The target is a YCII-related domain-containing protein.

Target sequence: MFIVTVTYTAPLEDVEPLRPAHGDWLKQQIARRTLLVAGRQKALTGGVYLAPQMPVEDLGRLLATDPYVVGGVADHTVTEFTPHLVVPGLEALTVYE

Starting antibody Fv: VH: EVQLVQSGAEVKKPGASVKVSCKASGYTFTDHNIHWVRQAPGQGLEWIGGIIFSLDKAVYRRKFQGRVTMTADTSTSTVYMELSSLRSEDTAVYYCARQIDPFAFDVWGQGTLVTVSS VL: DVQVTQSPSSLSASVGDRVTITCRSSQSNLDKIRKLLLSWYLHKPGKAPQLLIYEAKKRASGVPDRFSGSGSGTDFTLTISSLQPEDFATYYCMQSNFSRGTFGQGTKVEIK

Modelled complex:
């Protein structure tokens, strides 16, 4: 699985115009299950995505289409991990779709 | 045949502006972002910025922010780069380049020499 | 901001030699993601730059098979297996962070 940390590299006034396109992109990824969770960092410094197990290159190509990254207002940092423990009912977090 | 054809050489004085054009042909114009790269005499290649068609937005290298404007005219399949407040160190050959995904430049314009002299 | 360093800055070689150029990137990400965003270019004076390699190892259309790219981690390599007279040029790598690119300083290859 992957944690994607999104860090704004521009002032919020430059990020806000891209927010509608980014929101639509997130909804598309959630519907496709290429992202499982997407959220905003409390300090308004960026966001966090949780992605399922997939080839790293496929994740890289997906992230290259993020309007915040394409629009040059954010960077992505990716952490890969193996989920060893999950709560009952969340076993799907360990399954690649 | 995919081609990028640029406007001709320019000679400018310090403090002036220059606008270079790049006409694309041989492909669907908005399917590929267009970037600008320059090379000053005795220097390496330097990325300046690019137009992101899906967002109708330009992204610039930070050192050029505030001095550069990149625009496109989809009806003529032409992109423009305007650089203002010119200095002698802006003397360079300016190239436009077509992006392939995720990020590389597969087709380049012939280059436009911009000379800034007092 | 991404820093990109090439080595060597210049080299001299004979026709038929194997030439290796290295590129090191400071991009903060997984090695396989950095690989997707690395490309190599050939540039001759008075000519437009030419894409040789993209995604660190994929040869662009029309590029001879003597050109190959490799690497993982922070180090990437362009190899010319048998140098030809037309390979006299300056070579650049470029590392991207998905929206912006940074070129290395260049490597001039001179033929003896």
């Amino acid at each position: 699985m992957f944690i994607v940390t999104v860090t704004y590299t521009a002032p919020l006034e430059d990020v806000e115009p891209l927010r509608p396109a980014h929101g639509d992109w997130l909804k598309q990824q959630i519907a496709r299950r290429t992202l499982l969770v997407a959220g905003r960092q409390k300090a308004l410094t960026g966001g966090v995505y949780l992605a399922p197990q997939m080839p790293v290159e496929d994740l890289g190509r997906l992230l290259a289409t993020d309007p915040y990254v394409v629009g040059g207002v954010a960077d992505h940092t990716v952490t890969e991990f193996t989920p060893h423990l999950v709560v009952p009912g969340l076993e799907a977090l360990t399954v690649y779709e | 045949e995919v081609q990028l054809v640029q406007s001709g050489a320019e000679v400018k004085k310090p403090g002036a502006s220059v606008k270079v054009s790049c006409k694309a042909s041989g492909y669907t114009f908005t399917d590929h972002n267009i970037h600008w790269v320059r090379q000053a005499p005795g220097q390496g290649l330097e990325w300046i910025g690019g137009i992101i068609f899906s967002l109708d937005k330009a992204v610039y290298r930070r050192k050029f922010q505030g001095r550069v404007t990149m625009t496109a005219d989809t009806s003529t399949s032409t992109v423009y780069m305007e650089l203002s407040s010119l200095r002698s160190e802006d003397t360079a050959v300016y190239y436009c380049a077509r992006q392939i995904d995720p990020f590389a430049f597969d087709v380049w314009g012939q280059g436009t020499l911009v000379t800034v002299s007092s | 901001d991404v820093q990109v360093t090439q080595s060597p800055s210049s080299l001299s070689a004979s026709v038929g030699d194997r030439v290796t150029i290295t590129c090191r990137s400071s991009q903060s990400n997984l090695d396989k993601i950095r690989k997707l965003l690395l490309s190599w270019y050939l540039h001759k004076p008075g000519k437009a730059p030419q894409l040789l390699i993209y995604e660190a190892k994929k040869r662009a259309s029309g590029v001879p098979d003597r050109f190959s790219g490799s690497g993982s981690g922070t180090d990437f390599t362009l190899t010319i297996s048998s140098l030809q007279p037309e390979d006299f040029a300056t070579y650049y790598c470029m590392q991207s962070n998905f929206s912006r690119g940074t070129f290395g300083q260049g490597t001039k290859v001179e033929i003896k």

The structures and binding effects described here all come from prediction, and none has been measured.

The first mutant, L:R100H in CDR-L3, is about as likely to bind as the starting design, by the model. (H: and L: mark the antibody's heavy and light chains, target residues have no prefix, and each chain is numbered sequentially.) The arginine rests against G72 and hydrogen bonds to its backbone, whereas histidine makes no lasting contact. That bond therefore seems dispensable. The starting design remains the parent sequence, the one to which new edits are applied.

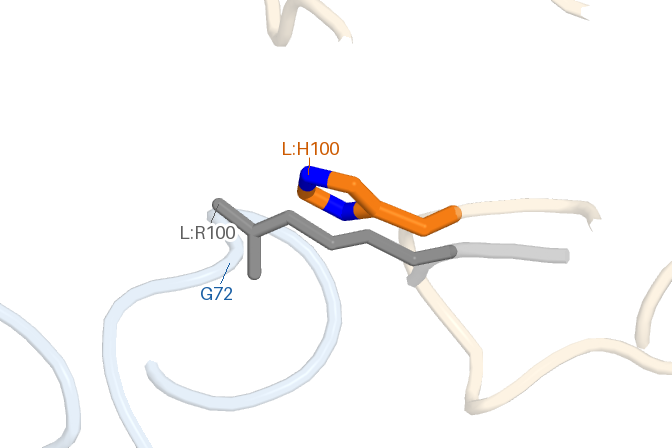
L:R100H beside G72, with the old side chain in gray, the new one in orange and the target in blue. Here and below, any dashes link polar atoms that lie close in one sampled model; the text goes by what most predictions agree on, which may be fewer bonds.

L:N97Y, in the same loop, makes binding much less likely in the model. The asparagine only grazes V69 and D75, yet with tyrosine there the antibody cannot be placed reliably on the target. A lightly touching residue may still have little room around it for a large ring.

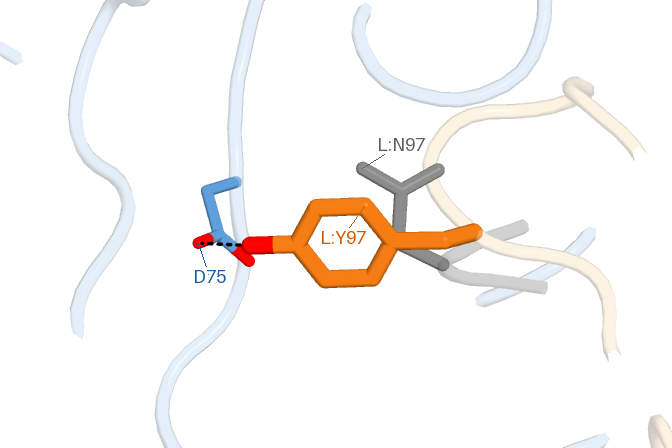
L:N97Y near the target's D75.

With L:S99G, also in CDR-L3, the model finds the antibody far less likely to bind. Serine hydrogen bonds to the backbone of V69 and lies against V70, and the mutant has no dependable pose. Glycine removes the hydroxyl and makes the backbone more flexible, either of which could unsettle the loop.

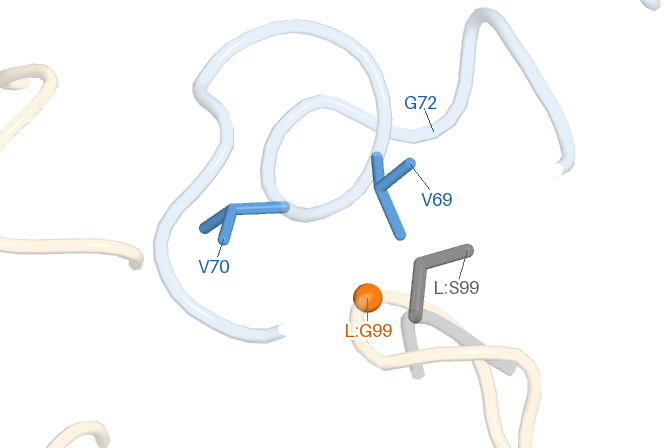
L:S99G with V69, V70 and G72 of the target.

The CDR-L1 mutant L:K32I is less likely to bind, by the model. Lysine leans on V56, so a hydrophobic replacement might look suitable, but no trustworthy complex emerges. Perhaps branched isoleucine fits less easily than a flexible chain that can turn its charge toward water.

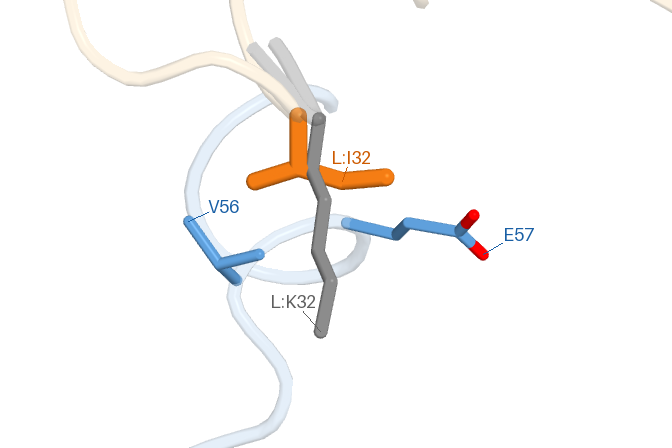
L:K32I next to the target's V56 and E57.

H:I52R in CDR-H2 and H:P102A in CDR-H3 together leave the antibody much less likely to bind in the prediction. In the parent sequence, the isoleucine sits against V70 and the proline just brushes R61 and A64. The mutant's placement is uncertain. A charge beside nonpolar V70 could be costly, as could losing proline's stiffness, and the pair does not separate these effects.

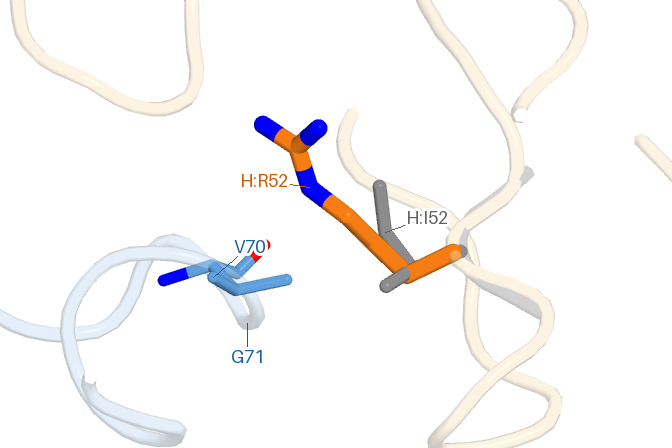
H:I52R overlaid on the parent sequence's pose, near V70 and G71.

L:I33M in CDR-L1 leaves the modelled likelihood of binding about the same. Methionine keeps isoleucine's contacts with V56, G60 and V78 and also reaches L59 and L63. Touching more of the target brings no evident gain, possibly because a flexible side chain costs more to hold still. The parent sequence keeps isoleucine.

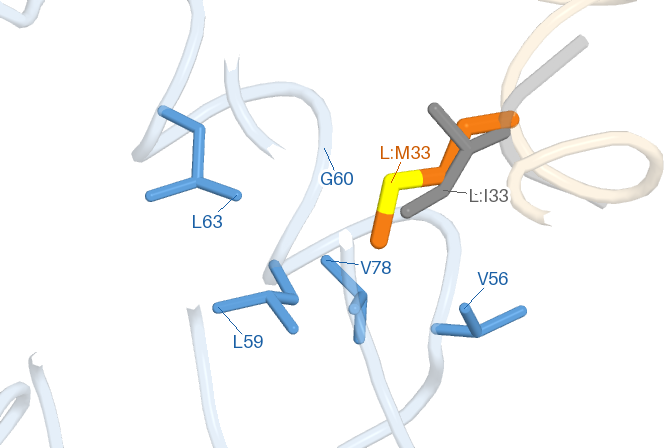
L:I33M among V56, L59, G60, L63 and V78.

The CDR-L3 double mutant L:S99Y with L:R100Y is far less likely to bind, according to the model. It replaces the residues that hydrogen bond to the backbones of V69 and G72, and no convincing pose results. Since L:R100 tolerates histidine while L:S99 does not tolerate glycine, losing the serine is a plausible cause, though either tyrosine might crowd the site.

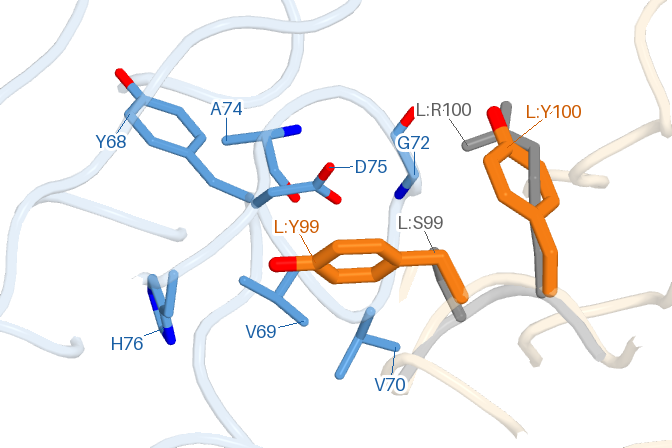
L:S99Y and L:R100Y overlaid on the parent sequence's pose, with target residues including V69, V70, G72 and D75.

L:K35Q in CDR-L1 makes the antibody more likely to bind, by the model. Lysine has no stable partner on the target, whereas glutamine hydrogen bonds to E57. Elsewhere, H:K57 gains a hydrogen bond to the backbone of G71. Charge alone would suggest lysine beside a glutamate, but the neutral amide appears to have the better geometry. This mutant becomes the parent sequence.

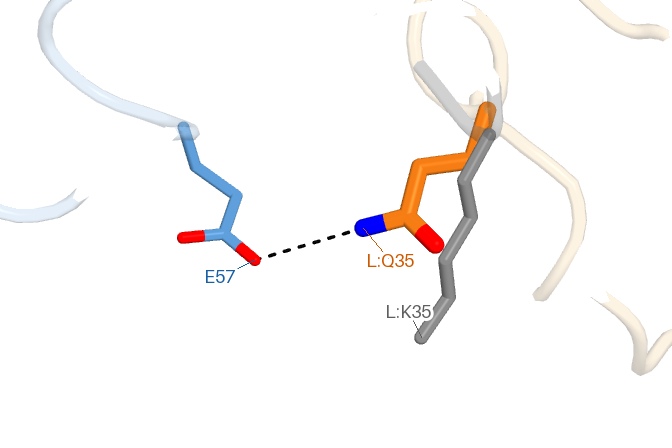
L:K35Q beside the target's E57.

The model rates L:F98Y, in CDR-L3, as more likely to bind than this parent sequence. Phenylalanine lies against A64 and V69, and tyrosine keeps both while extending to L63. No hydrogen bond appears for the added hydroxyl, so the gain may come from a better fit of the ring. The edit is carried forward alongside L:K35Q.

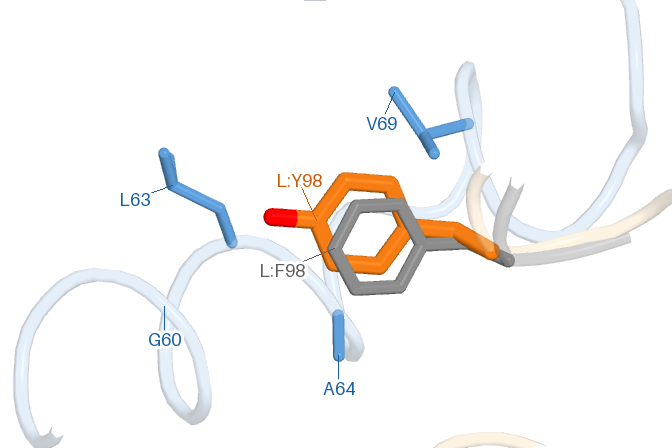
L:F98Y with G60, L63, A64 and V69.

After L:N29T in CDR-L1, predicted binding is about as likely as before. The asparagine hydrogen bonds to the backbones of H76 and V78 in the starting design, but only skims them in the current parent sequence. Threonine makes no steady contact, so apparently little is lost or gained. The edit is not kept.

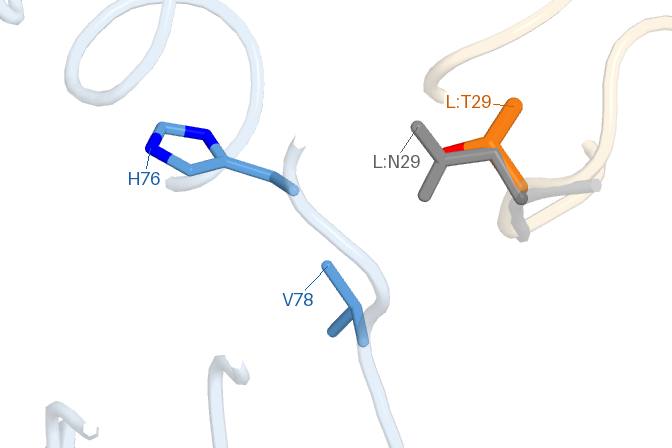
L:N29T near the target's H76 and V78.

H:L55W in CDR-H2 is much less likely to bind, by the model. Leucine fits against a nonpolar patch formed by L18, P67 and V70. Tryptophan keeps P67 and V70 but trades L18 for A21. Elsewhere, H:I52 gains contact with V70, L:I33 loses G60, and L:E55 is no longer close to the like-charged E57. These scattered changes suggest that the bulky ring shifts how the antibody sits, although none alone explains so large a drop.

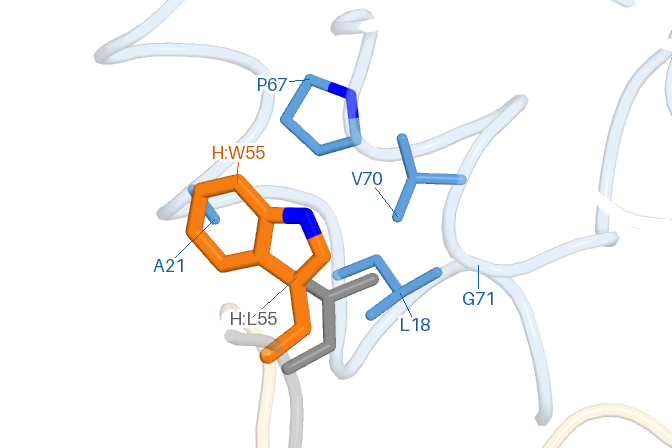
H:L55W among L18, A21, P67, V70 and G71.

With L:E55A in CDR-L2, binding becomes far less likely in the model. The glutamate forms a salt bridge with R61 while lying near the negative E57, and the alanine mutant has no reliable pose. The attraction to R61 seems to matter more than any relief from repulsion.

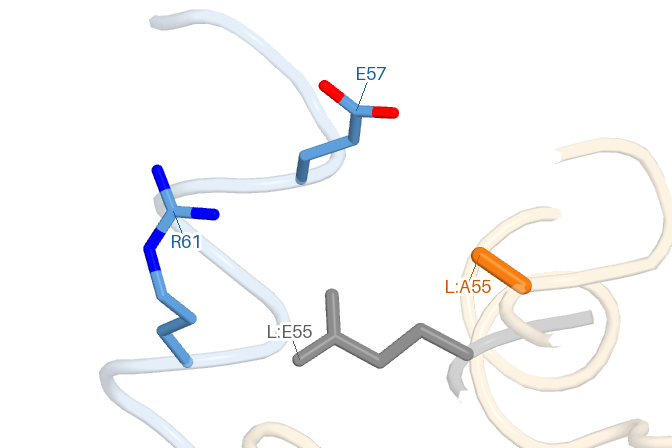
L:E55A with the target's E57 and R61.

Combining H:L55W with L:N29S gives a mutant that the model finds much less likely to bind. The leucine's packing on L18, P67 and V70 and the asparagine's faint touch on H76 and V78 give way to an uncertain pose. Tryptophan alone already causes a large drop, so it probably accounts for this one, and the serine does not rescue it.

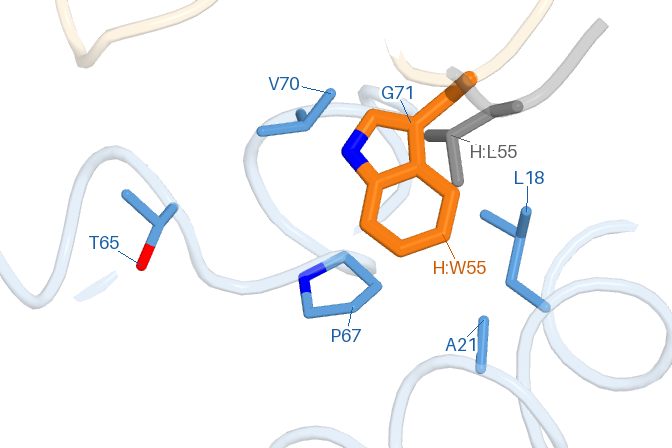
H:L55W in the double mutant, with L18, A21, T65, P67, V70 and G71.

At the same CDR-H2 position, H:L55K makes the antibody far less likely to bind, by the model. No well-defined complex is predicted. Lysine would bring a charge to the nonpolar patch that leucine covers. Taken with the tryptophan result, this suggests that the site needs both hydrophobicity and moderate size.

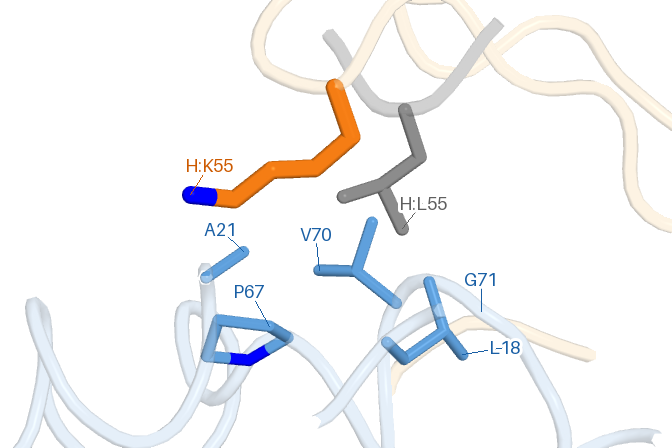
H:L55K near L18, A21, P67, V70 and G71.

L:S28G in CDR-L1 paired with L:Y98V in CDR-L3 is more likely to bind, the model predicts. Neither serine nor glycine at L:28 holds a target contact. Valine keeps A64 and V69, gives up L63 and picks up V70, while L:N29 regains its hydrogen bonds to the backbones of H76 and V78. Glycine may let its neighbour settle against that strand, and valine may suit the helical surface, but neither edit is tested alone. Both enter the parent sequence.

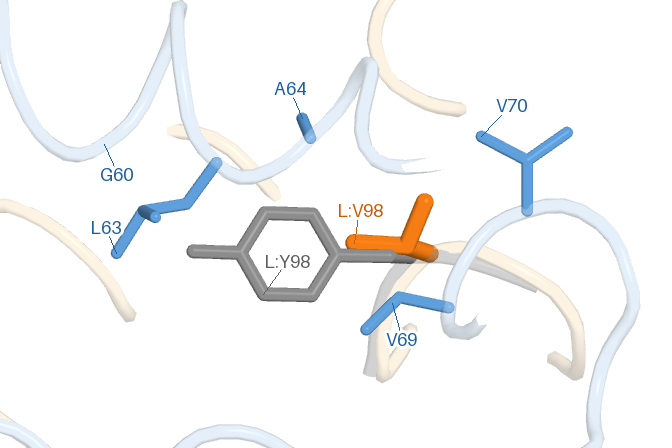
L:Y98V with G60, L63, A64, V69 and V70.

L:I33M in CDR-L1 together with L:N97H in CDR-L3 makes binding much less likely, by the model. Methionine again adds L59 and L63 to isoleucine's contacts. L:N97 hydrogen bonds to D75 in this parent sequence, whereas histidine merely brushes V69 and D75. L:L30 also loses its contact with V78. Histidine is the likelier cause, given the neutral result for L:I33M and the poor one for L:N97Y, but those come from a different parent sequence. Neither edit is kept.

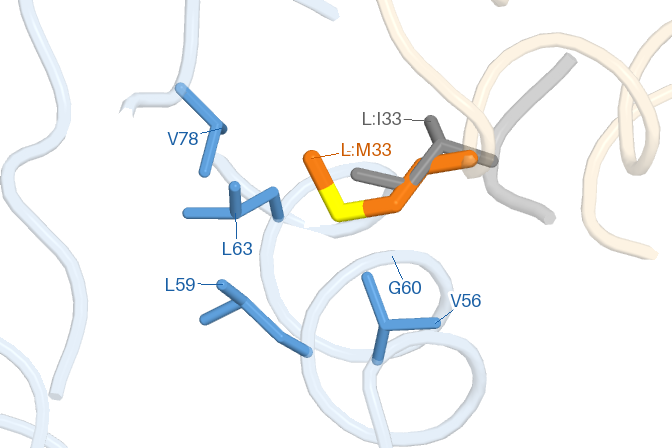
L:I33M in the double mutant, with V56, L59, G60, L63 and V78.

The best design overall carries L:S28G, L:K35Q and L:F98V, the last reached by way of tyrosine. By the model, it is far more likely to bind than the starting design, and its interface is predicted with confidence.

Final sequence: VH: EVQLVQSGAEVKKPGASVKVSCKASGYTFTDHNIHWVRQAPGQGLEWIGGIIFSLDKAVYRRKFQGRVTMTADTSTSTVYMELSSLRSEDTAVYYCARQIDPFAFDVWGQGTLVTVSS VL: DVQVTQSPSSLSASVGDRVTITCRSSQGNLDKIRQLLLSWYLHKPGKAPQLLIYEAKKRASGVPDRFSGSGSGTDFTLTISSLQPEDFATYYCMQSNVSRGTFGQGTKVEIK

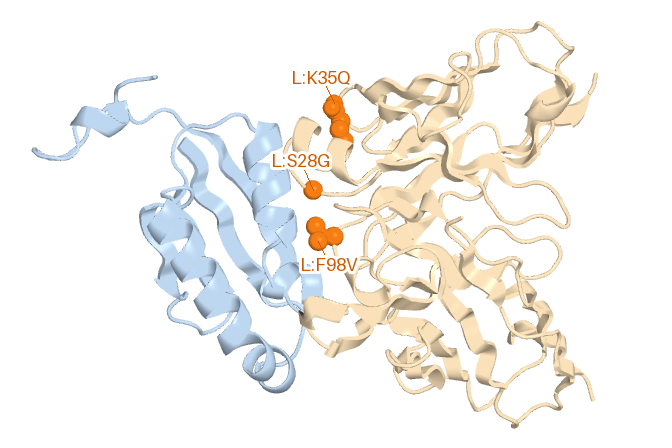
The whole final complex, with the target in pale blue, the antibody in pale orange and the side chains that differ from the start as orange spheres.

Against this target, the predictions favor modestly sized nonpolar side chains on the hydrophobic patches. H:L55 covers L18 and V70, while L:L30 and L:I33 cover V56 and V78. L:V98 meets A64, V69 and V70, at a position that also accepts an aromatic ring.

Around that packing, they favor compact polar groups with specific partners: L:S99 with the backbone of V69, L:N97 with D75, and the acidic L:E55 with R61. Glutamine is preferred to lysine at L:35, although its bond to E57 is not a steady feature of the final complex. Glycine at L:28 is supported only in combination with L:V98, where L:N29 bonds to the strand at H76 and V78. The bond from L:R100 to G72 appears less important.

The predictions argue against a large ring or a positive charge at H:55, rings at L:97, isoleucine at L:32, and removal of the L:S99 hydroxyl or the L:E55 salt bridge. They also give no reason to lengthen a side chain, as with methionine at L:33, merely so that it touches more of the target.